Biochemist: The target is a cytidyltransferase-like domain-containing protein from Pseudoalteromonas.

Target sequence: MTYNDYDWSIVPLEPVPLTMGHINLLNLARHQADNTLIILRHHNNSASPKHLWTQAQSQEMIERWCASQVYVPALKFVQPDAQSSNSDCIELIQSNTSGKKVLLTSSLSACDKFNEYQQNGIDCRFVTPAKDKAGAIIDSSTVQHAFLGEPSLINLQYELKQCLDLGILHYSTYQWLWRYALNIQQNTNTRMAS

Starting binder: MVFRVRIQKQDNSYLFFLEDDDGRRYIVYAEYTPRKQFEIYIRDANDDDDRIIARYVYPAEDPGEEEKLKDYIKKVVRELRRR

The two are predicted to dock like this:
């Protein structure tokens, strides 16, 4: 069986935060090619609570997951501007990869662009969205919701543990989010004491 | 209601790109599963949100029933338009 039919796999991701849905894509991508280009499509230009994490933090979550793996994936990151066109993204792919390429996505909106990618020599595959243990499609918003409304640390720990137990979060991301939660609370307590 | 339909096959799965006579577009993914059925996911292509607006299950004895699947997808998209 040929598991390296491609020289590069390409995975557009918006991991806010990283979920088992994104990890499913990464696992499939690493089976398609030895090298994976991750396109971080993270436009955190808002005070909105749904954009709680920066692109650097999202990359850190992926890197923490990679460090937990028996075989470390060969990942390369690119971070297109919020204003990047589809052709800008194709050029970014072509300048950062070589040889035979496959793009993997669970985003149906990205499928609208498959023809343009394929005309530029980038094969495209839609991947069925991953499901949690209750059979629901895994969505980053479930984890985002746990952070809305300034929850107590006790409630937040409970909600994050639920996401871990349901298979929404990998343990490495659960640990990262808990550490992040403690840092927020410490900064809030310091500001109030001053 | 008349649809223009473009189909892209991927292994035992299909992507359907539908456009109605009002210019509304839908993207549909139909994946054939071991339970001898297609799991169907529908997105409104004109919506900026990347969310699945409907999910259906269509029984099929094999993944090659493309024409029957297409007819079913046209039917369910028509029903979505009426909501």

Structural biologist: Every structure and outcome here is a computer prediction, not a measurement.

Biochemist: What does the binder edit R43K do, in strand 4?

Structural biologist: The modelled interaction gets stronger. Lysine keeps arginine's contacts with target Leu108 and Ser109 and adds a hydrogen bond to that serine, although binder Asp50 no longer rests against it. The shorter side chain may place its charged tip better. This design becomes the parent.

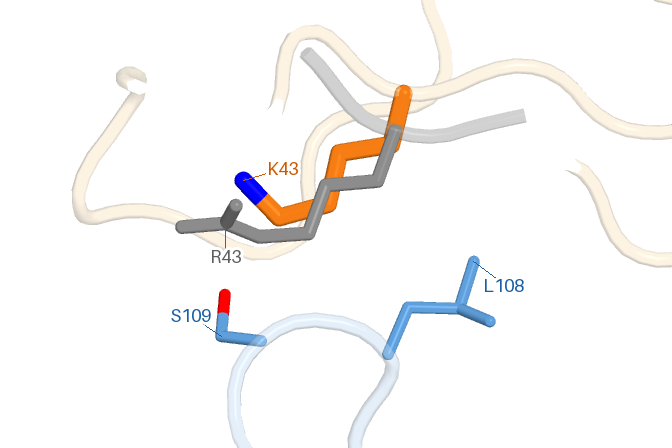
R43K beside target Leu108 and Ser109, with the old side chain gray, the new one orange and target residues blue. In every panel, a dashed line is a polar contact in that particular model; the text counts only contacts that most of the models share.

Biochemist: How does Q10Y+D11W+Y29D fare?

Structural biologist: The modelled interaction is far weaker, with no reliable placement of the binder. In the parent, Gln10 hydrogen-bonds to the backbone of target Phe126, Asp11 pairs with target Arg125, and Tyr29 lies against target Phe126 and Thr128. All three change together, so none can be singled out.

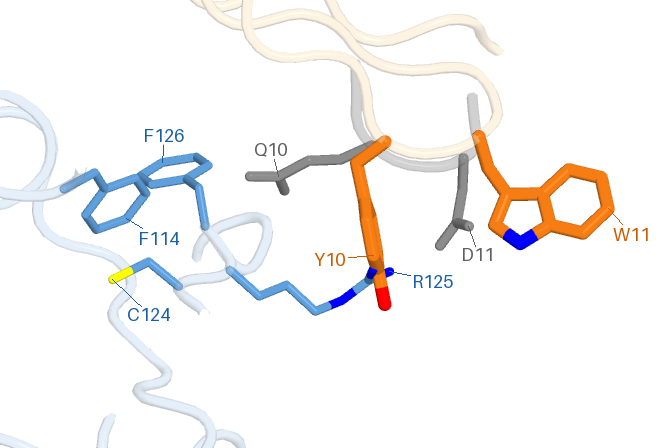
Q10Y and D11W laid onto the parent's pose, near target Arg125 and Phe126.

Biochemist: And Q8Y+D47K+R51K?

Structural biologist: These strengthen the modelled interaction and are carried forward. In strand 1, Gln8 only grazes the target, whereas tyrosine settles against target Phe114 and Gln118 and hydrogen-bonds to Gln118 and the Cys124 backbone. Neither new loop lysine makes lasting contact, and binder Lys43 loses its hydrogen bond. The ring is the likeliest contributor, though this trial doesn't isolate it.

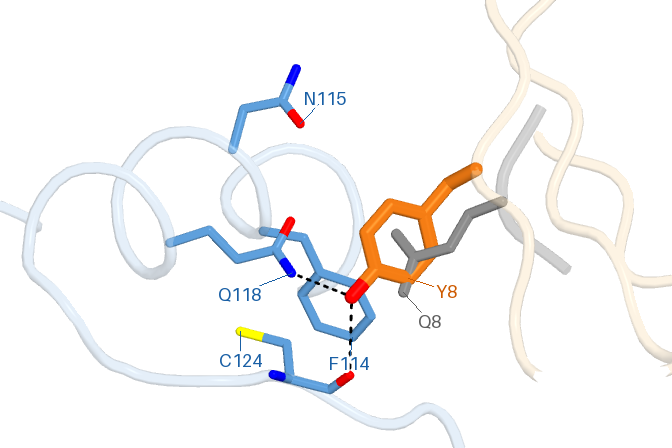
Q8Y with target Phe114, Gln118 and Cys124.

Biochemist: What about F17M+Y29L+Y41F, across strands 2 to 4?

Structural biologist: The modelled interaction weakens sharply. Methionine gives up Phe17's contact with target Cys111. Leu29 keeps target Phe126 but trades Thr128 for Leu108 and Pro129, and Phe41 lacks the hydroxyl that bonds to target Lys131. Binder Tyr8 also loses its hydrogen bonds. New contacts elsewhere, including a salt bridge from binder Arg6 to target Asp112, evidently don't compensate.

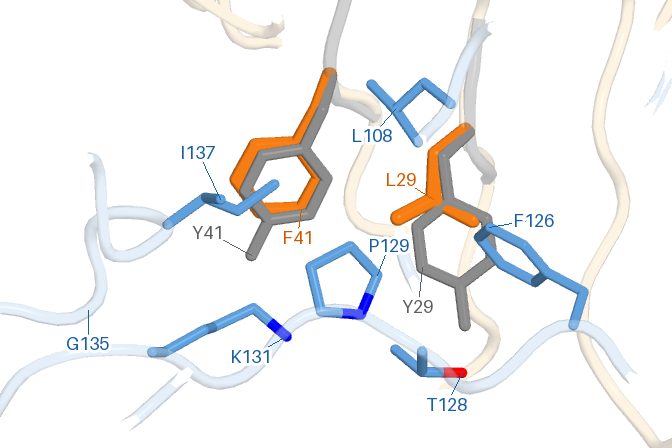
Y29L and Y41F near target Phe126, Thr128 and Lys131, with the old binder laid onto the new pose.

Biochemist: What happens with F17L alone?

Structural biologist: A much weaker modelled interaction, and no dependable binding arrangement. Leucine is hydrophobic too, so the contact with target Cys111 seems to need phenylalanine's particular size and flat shape.

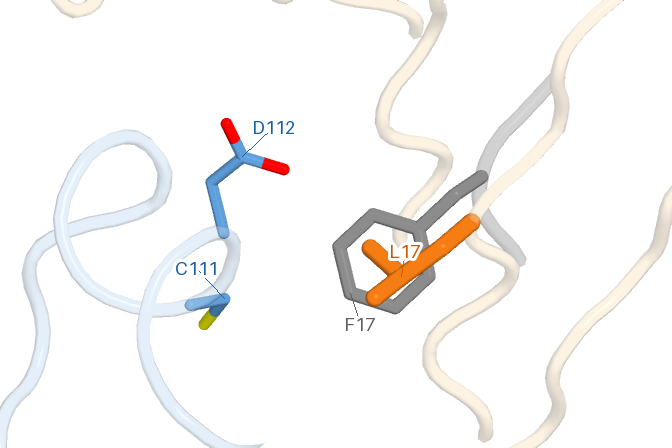
F17L beside target Cys111 and Asp112.

Biochemist: How about F17E+R25Q+D50E?

Structural biologist: The modelled interaction is far weaker, and the binder's position is uncertain. Glutamate replaces the ring at target Cys111 with a charge, while glutamine cannot form Arg25's salt bridge to target Asp112. The loop side chain bonding to target Ser107 and Ser109 also lengthens. Losing Phe17 might be enough by itself.

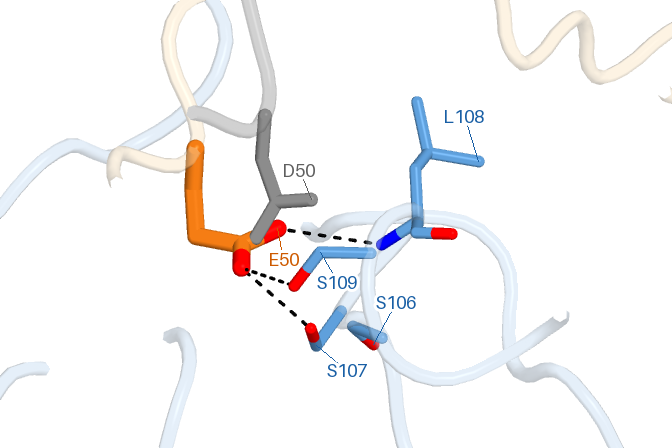
D50E near target Ser107, Leu108 and Ser109.

Biochemist: What comes of Q10F+Y29M+D50E?

Structural biologist: They weaken the modelled interaction. Glu50 preserves aspartate's hydrogen bonds, so suspicion falls on the others. Phe10 still touches target Phe126 but loses the bond to its backbone and the contact with target Arg125. Met29 shifts from target Thr128 to Pro129, and binder Glu31 exchanges its bond to Thr128 for a salt bridge with target Lys131.

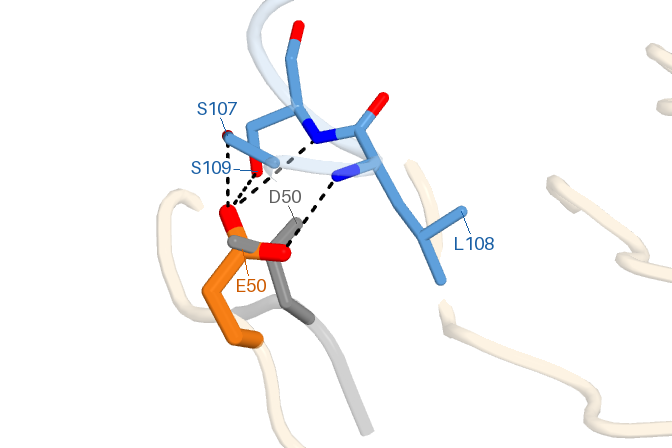
D50E with target Ser107, Leu108 and Ser109.

Biochemist: And R55V, in strand 5?

Structural biologist: The modelled interaction is about the same, so the parent stays. Arginine only brushes target Lys131 and Gly135, and valine makes no lasting contact. Binder Tyr41 loses its hold on target Thr128 and Lys131, while binder Arg6 gains a bond to target Asn115.

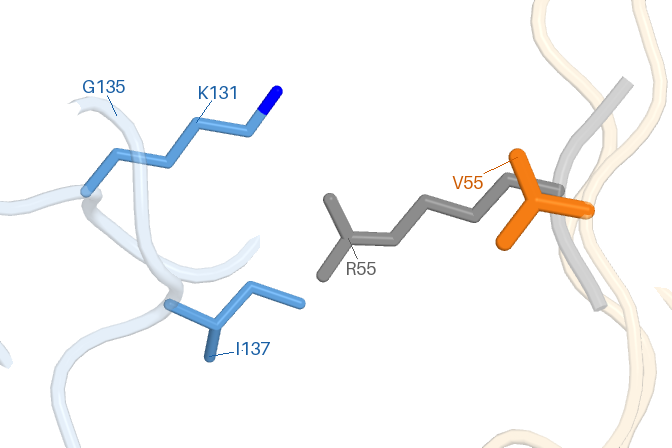
R55V near target Lys131, Gly135 and Ile137.

Biochemist: What does F17W do?

Structural biologist: It makes the modelled interaction weaker. Tryptophan keeps the contact with target Cys111 and even adds a hydrogen bond to target Asp112, so the contacts don't explain the decline. Perhaps the larger ring fits less comfortably.

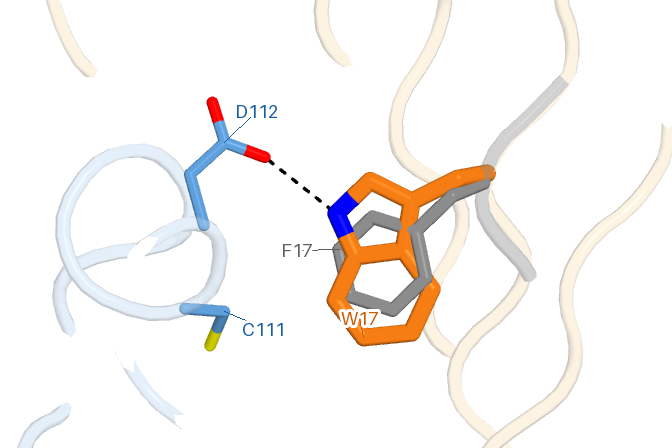
F17W beside target Cys111 and Asp112.

Biochemist: What about Y8F?

Structural biologist: The modelled interaction hardly changes, and the parent keeps tyrosine. Phenylalanine still lies against target Phe114 and Gln118, but both hydrogen bonds disappear with the hydroxyl. That suggests the ring matters more than those bonds.

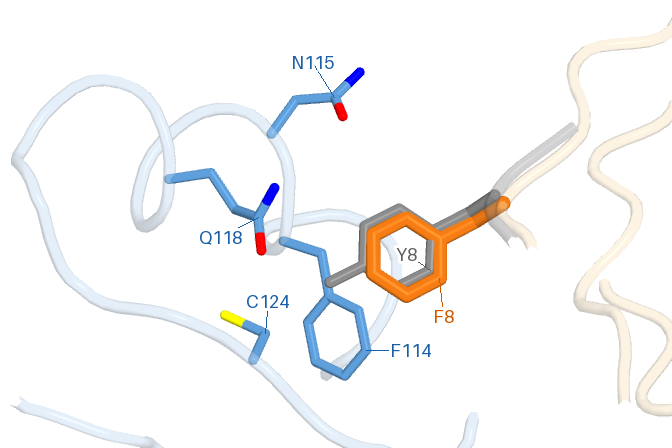
Y8F with target Phe114, Gln118 and Cys124.

Biochemist: How does D11E+L15K turn out?

Structural biologist: The modelled interaction becomes far weaker, with no trustworthy placement. Leu15, in strand 2, covers target Cys111 and Phe114, a nonpolar patch where burying lysine's charge would be costly. Glutamate keeps Asp11's charge, making lysine the likelier cause, though neither is isolated.

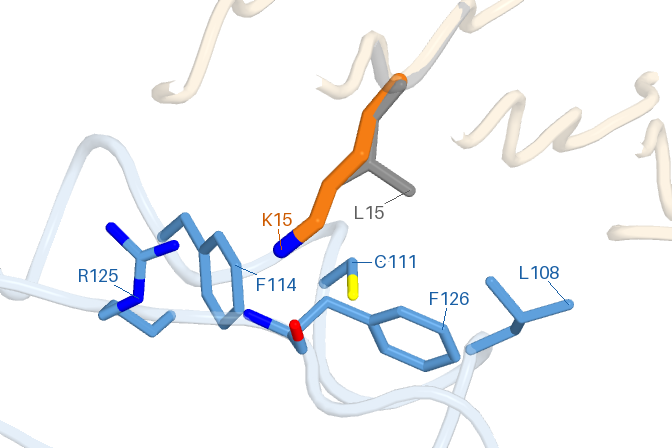
L15K laid onto the parent's pose, near target Cys111 and Phe114.

Biochemist: And Y29R, in strand 3?

Structural biologist: This greatly weakens the modelled interaction. Arginine touches target Phe126 and Pro129 but leaves Thr128, and binder Tyr41 loses its contacts with target Thr128 and Lys131. Leucine and methionine shift similarly, so tyrosine's broad ring may be what spans Phe126 and Thr128.

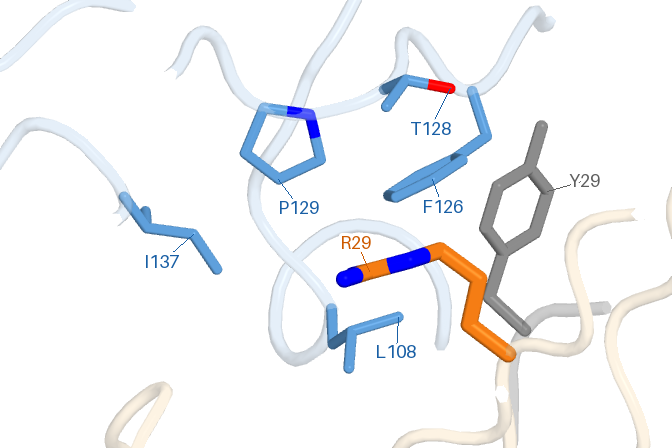
Y29R with target Phe126, Thr128 and Pro129.

Biochemist: What is the result of Q10Y+D11E+E31K?

Structural biologist: A far weaker modelled interaction. Tyr10 only skims the target, without the bond to the Phe126 backbone. Glu11 fails to hold target Arg125 despite its charge, and Lys31 loses glutamate's bond to target Thr128. Several polar links go at once, so their shares are unclear.

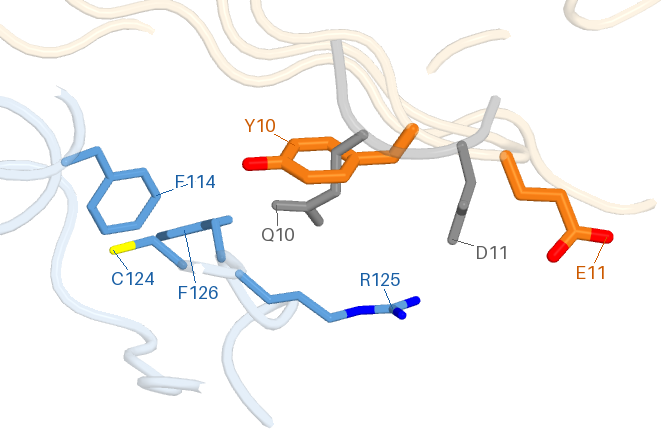
Q10Y and D11E near target Arg125 and Phe126.

Biochemist: How about K43R+D49E+R55F?

Structural biologist: The modelled interaction gets weaker. Arg43 touches target Leu108 and Ser109 just as lysine does, while positions 49 and 55 go from glancing contact to nothing lasting. The contacts explain little, but the result agrees with the earlier preference for Lys43.

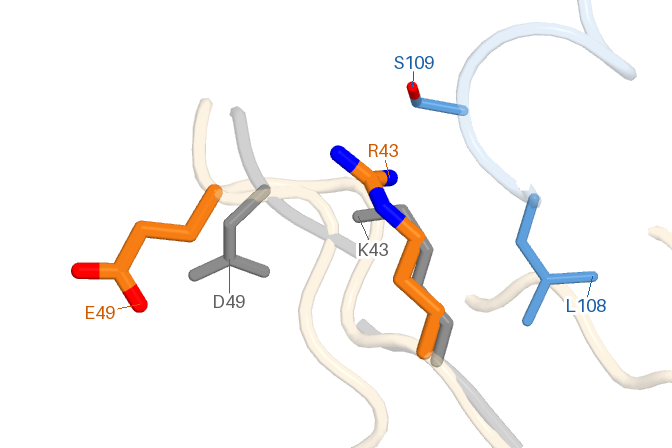
K43R and D49E near target Leu108 and Ser109.

Biochemist: What does I53T+Y56E do, in strand 5?

Structural biologist: The modelled interaction grows stronger, making this the parent. Neither position steadily touches the target before or after, so any effect is presumably indirect. Binder Ile52 gains contact with target Leu108, and binder Arg55 bonds to the backbone of target Gly135. Meanwhile, binder Lys43 leaves target Ser109, and binder Asp50 loses its bonds to the target backbone.

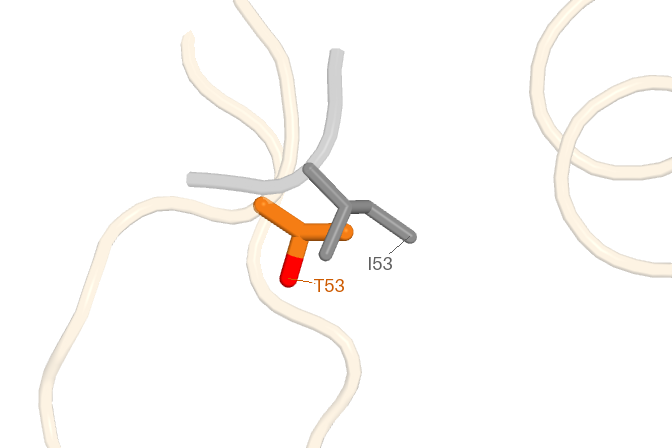
I53T, with no target residue close enough to be drawn.

Biochemist: And D11P, in the loop after strand 1?

Structural biologist: The modelled interaction is essentially unchanged, so aspartate stays. Proline loses the salt bridge to target Arg125, while binder Leu15 gains contact with target Phe126 and binder Tyr29 bonds to target Thr128. The salt bridge seems dispensable, or these gains offset it.

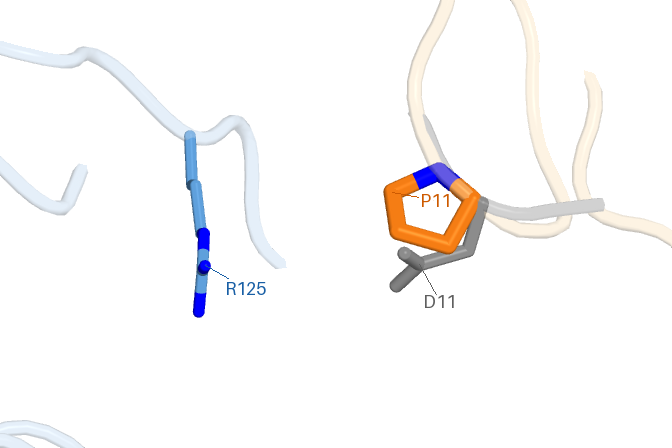
D11P beside target Arg125.

Biochemist: Which design is best overall?

Structural biologist: The one carrying Q8Y+R43K+D47K+R51K+I53T+Y56E. Its modelled interaction is far stronger than the starting binder's, and its interface is confidently predicted.

Final binder: MVFRVRIYKQDNSYLFFLEDDDGRRYIVYAEYTPRKQFEIYIKDANKDDDKITAREVYPAEDPGEEEKLKDYIKKVVRELRRR

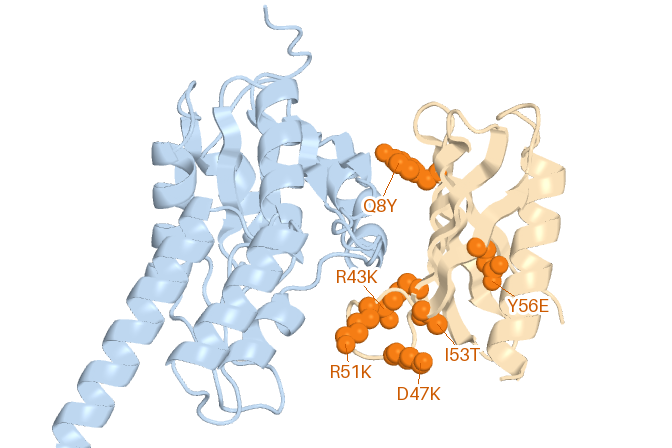
The whole final complex, with the target pale blue, the binder pale orange and side chains that differ from the start as orange spheres.

Biochemist: So what does this target want from a binder?

Structural biologist: The predictions favor a sheet of well-fitted aromatic and nonpolar side chains. The clearest preferences are for binder Phe17 against target Cys111 and binder Tyr29 across target Phe126 and Thr128. Tyrosine or phenylalanine at position 8 suits target Phe114 and Gln118, and Leu15 probably needs to stay nonpolar. Binder Ile27 and Ile52 cover target Leu108, where lysine is favored over arginine at position 43, and binder Tyr41 reaches target Lys131 and Ile137.

Around these, the favored design keeps polar links from binder to target: Gln10 to the Phe126 backbone, Arg25 to Asp112, Glu31 to Thr128 and Asp50 to Ser107 and Ser109. None is tested alone. Positions 11 and 55 each tolerate an uncharged replacement, and polar residues at 53 and 56 help as a pair.

The predictions argue against resizing Phe17 or replacing Tyr29 and, less firmly, against a charge at 15 or a ring at 10. They also show that an extra hydrogen bond need not improve a design.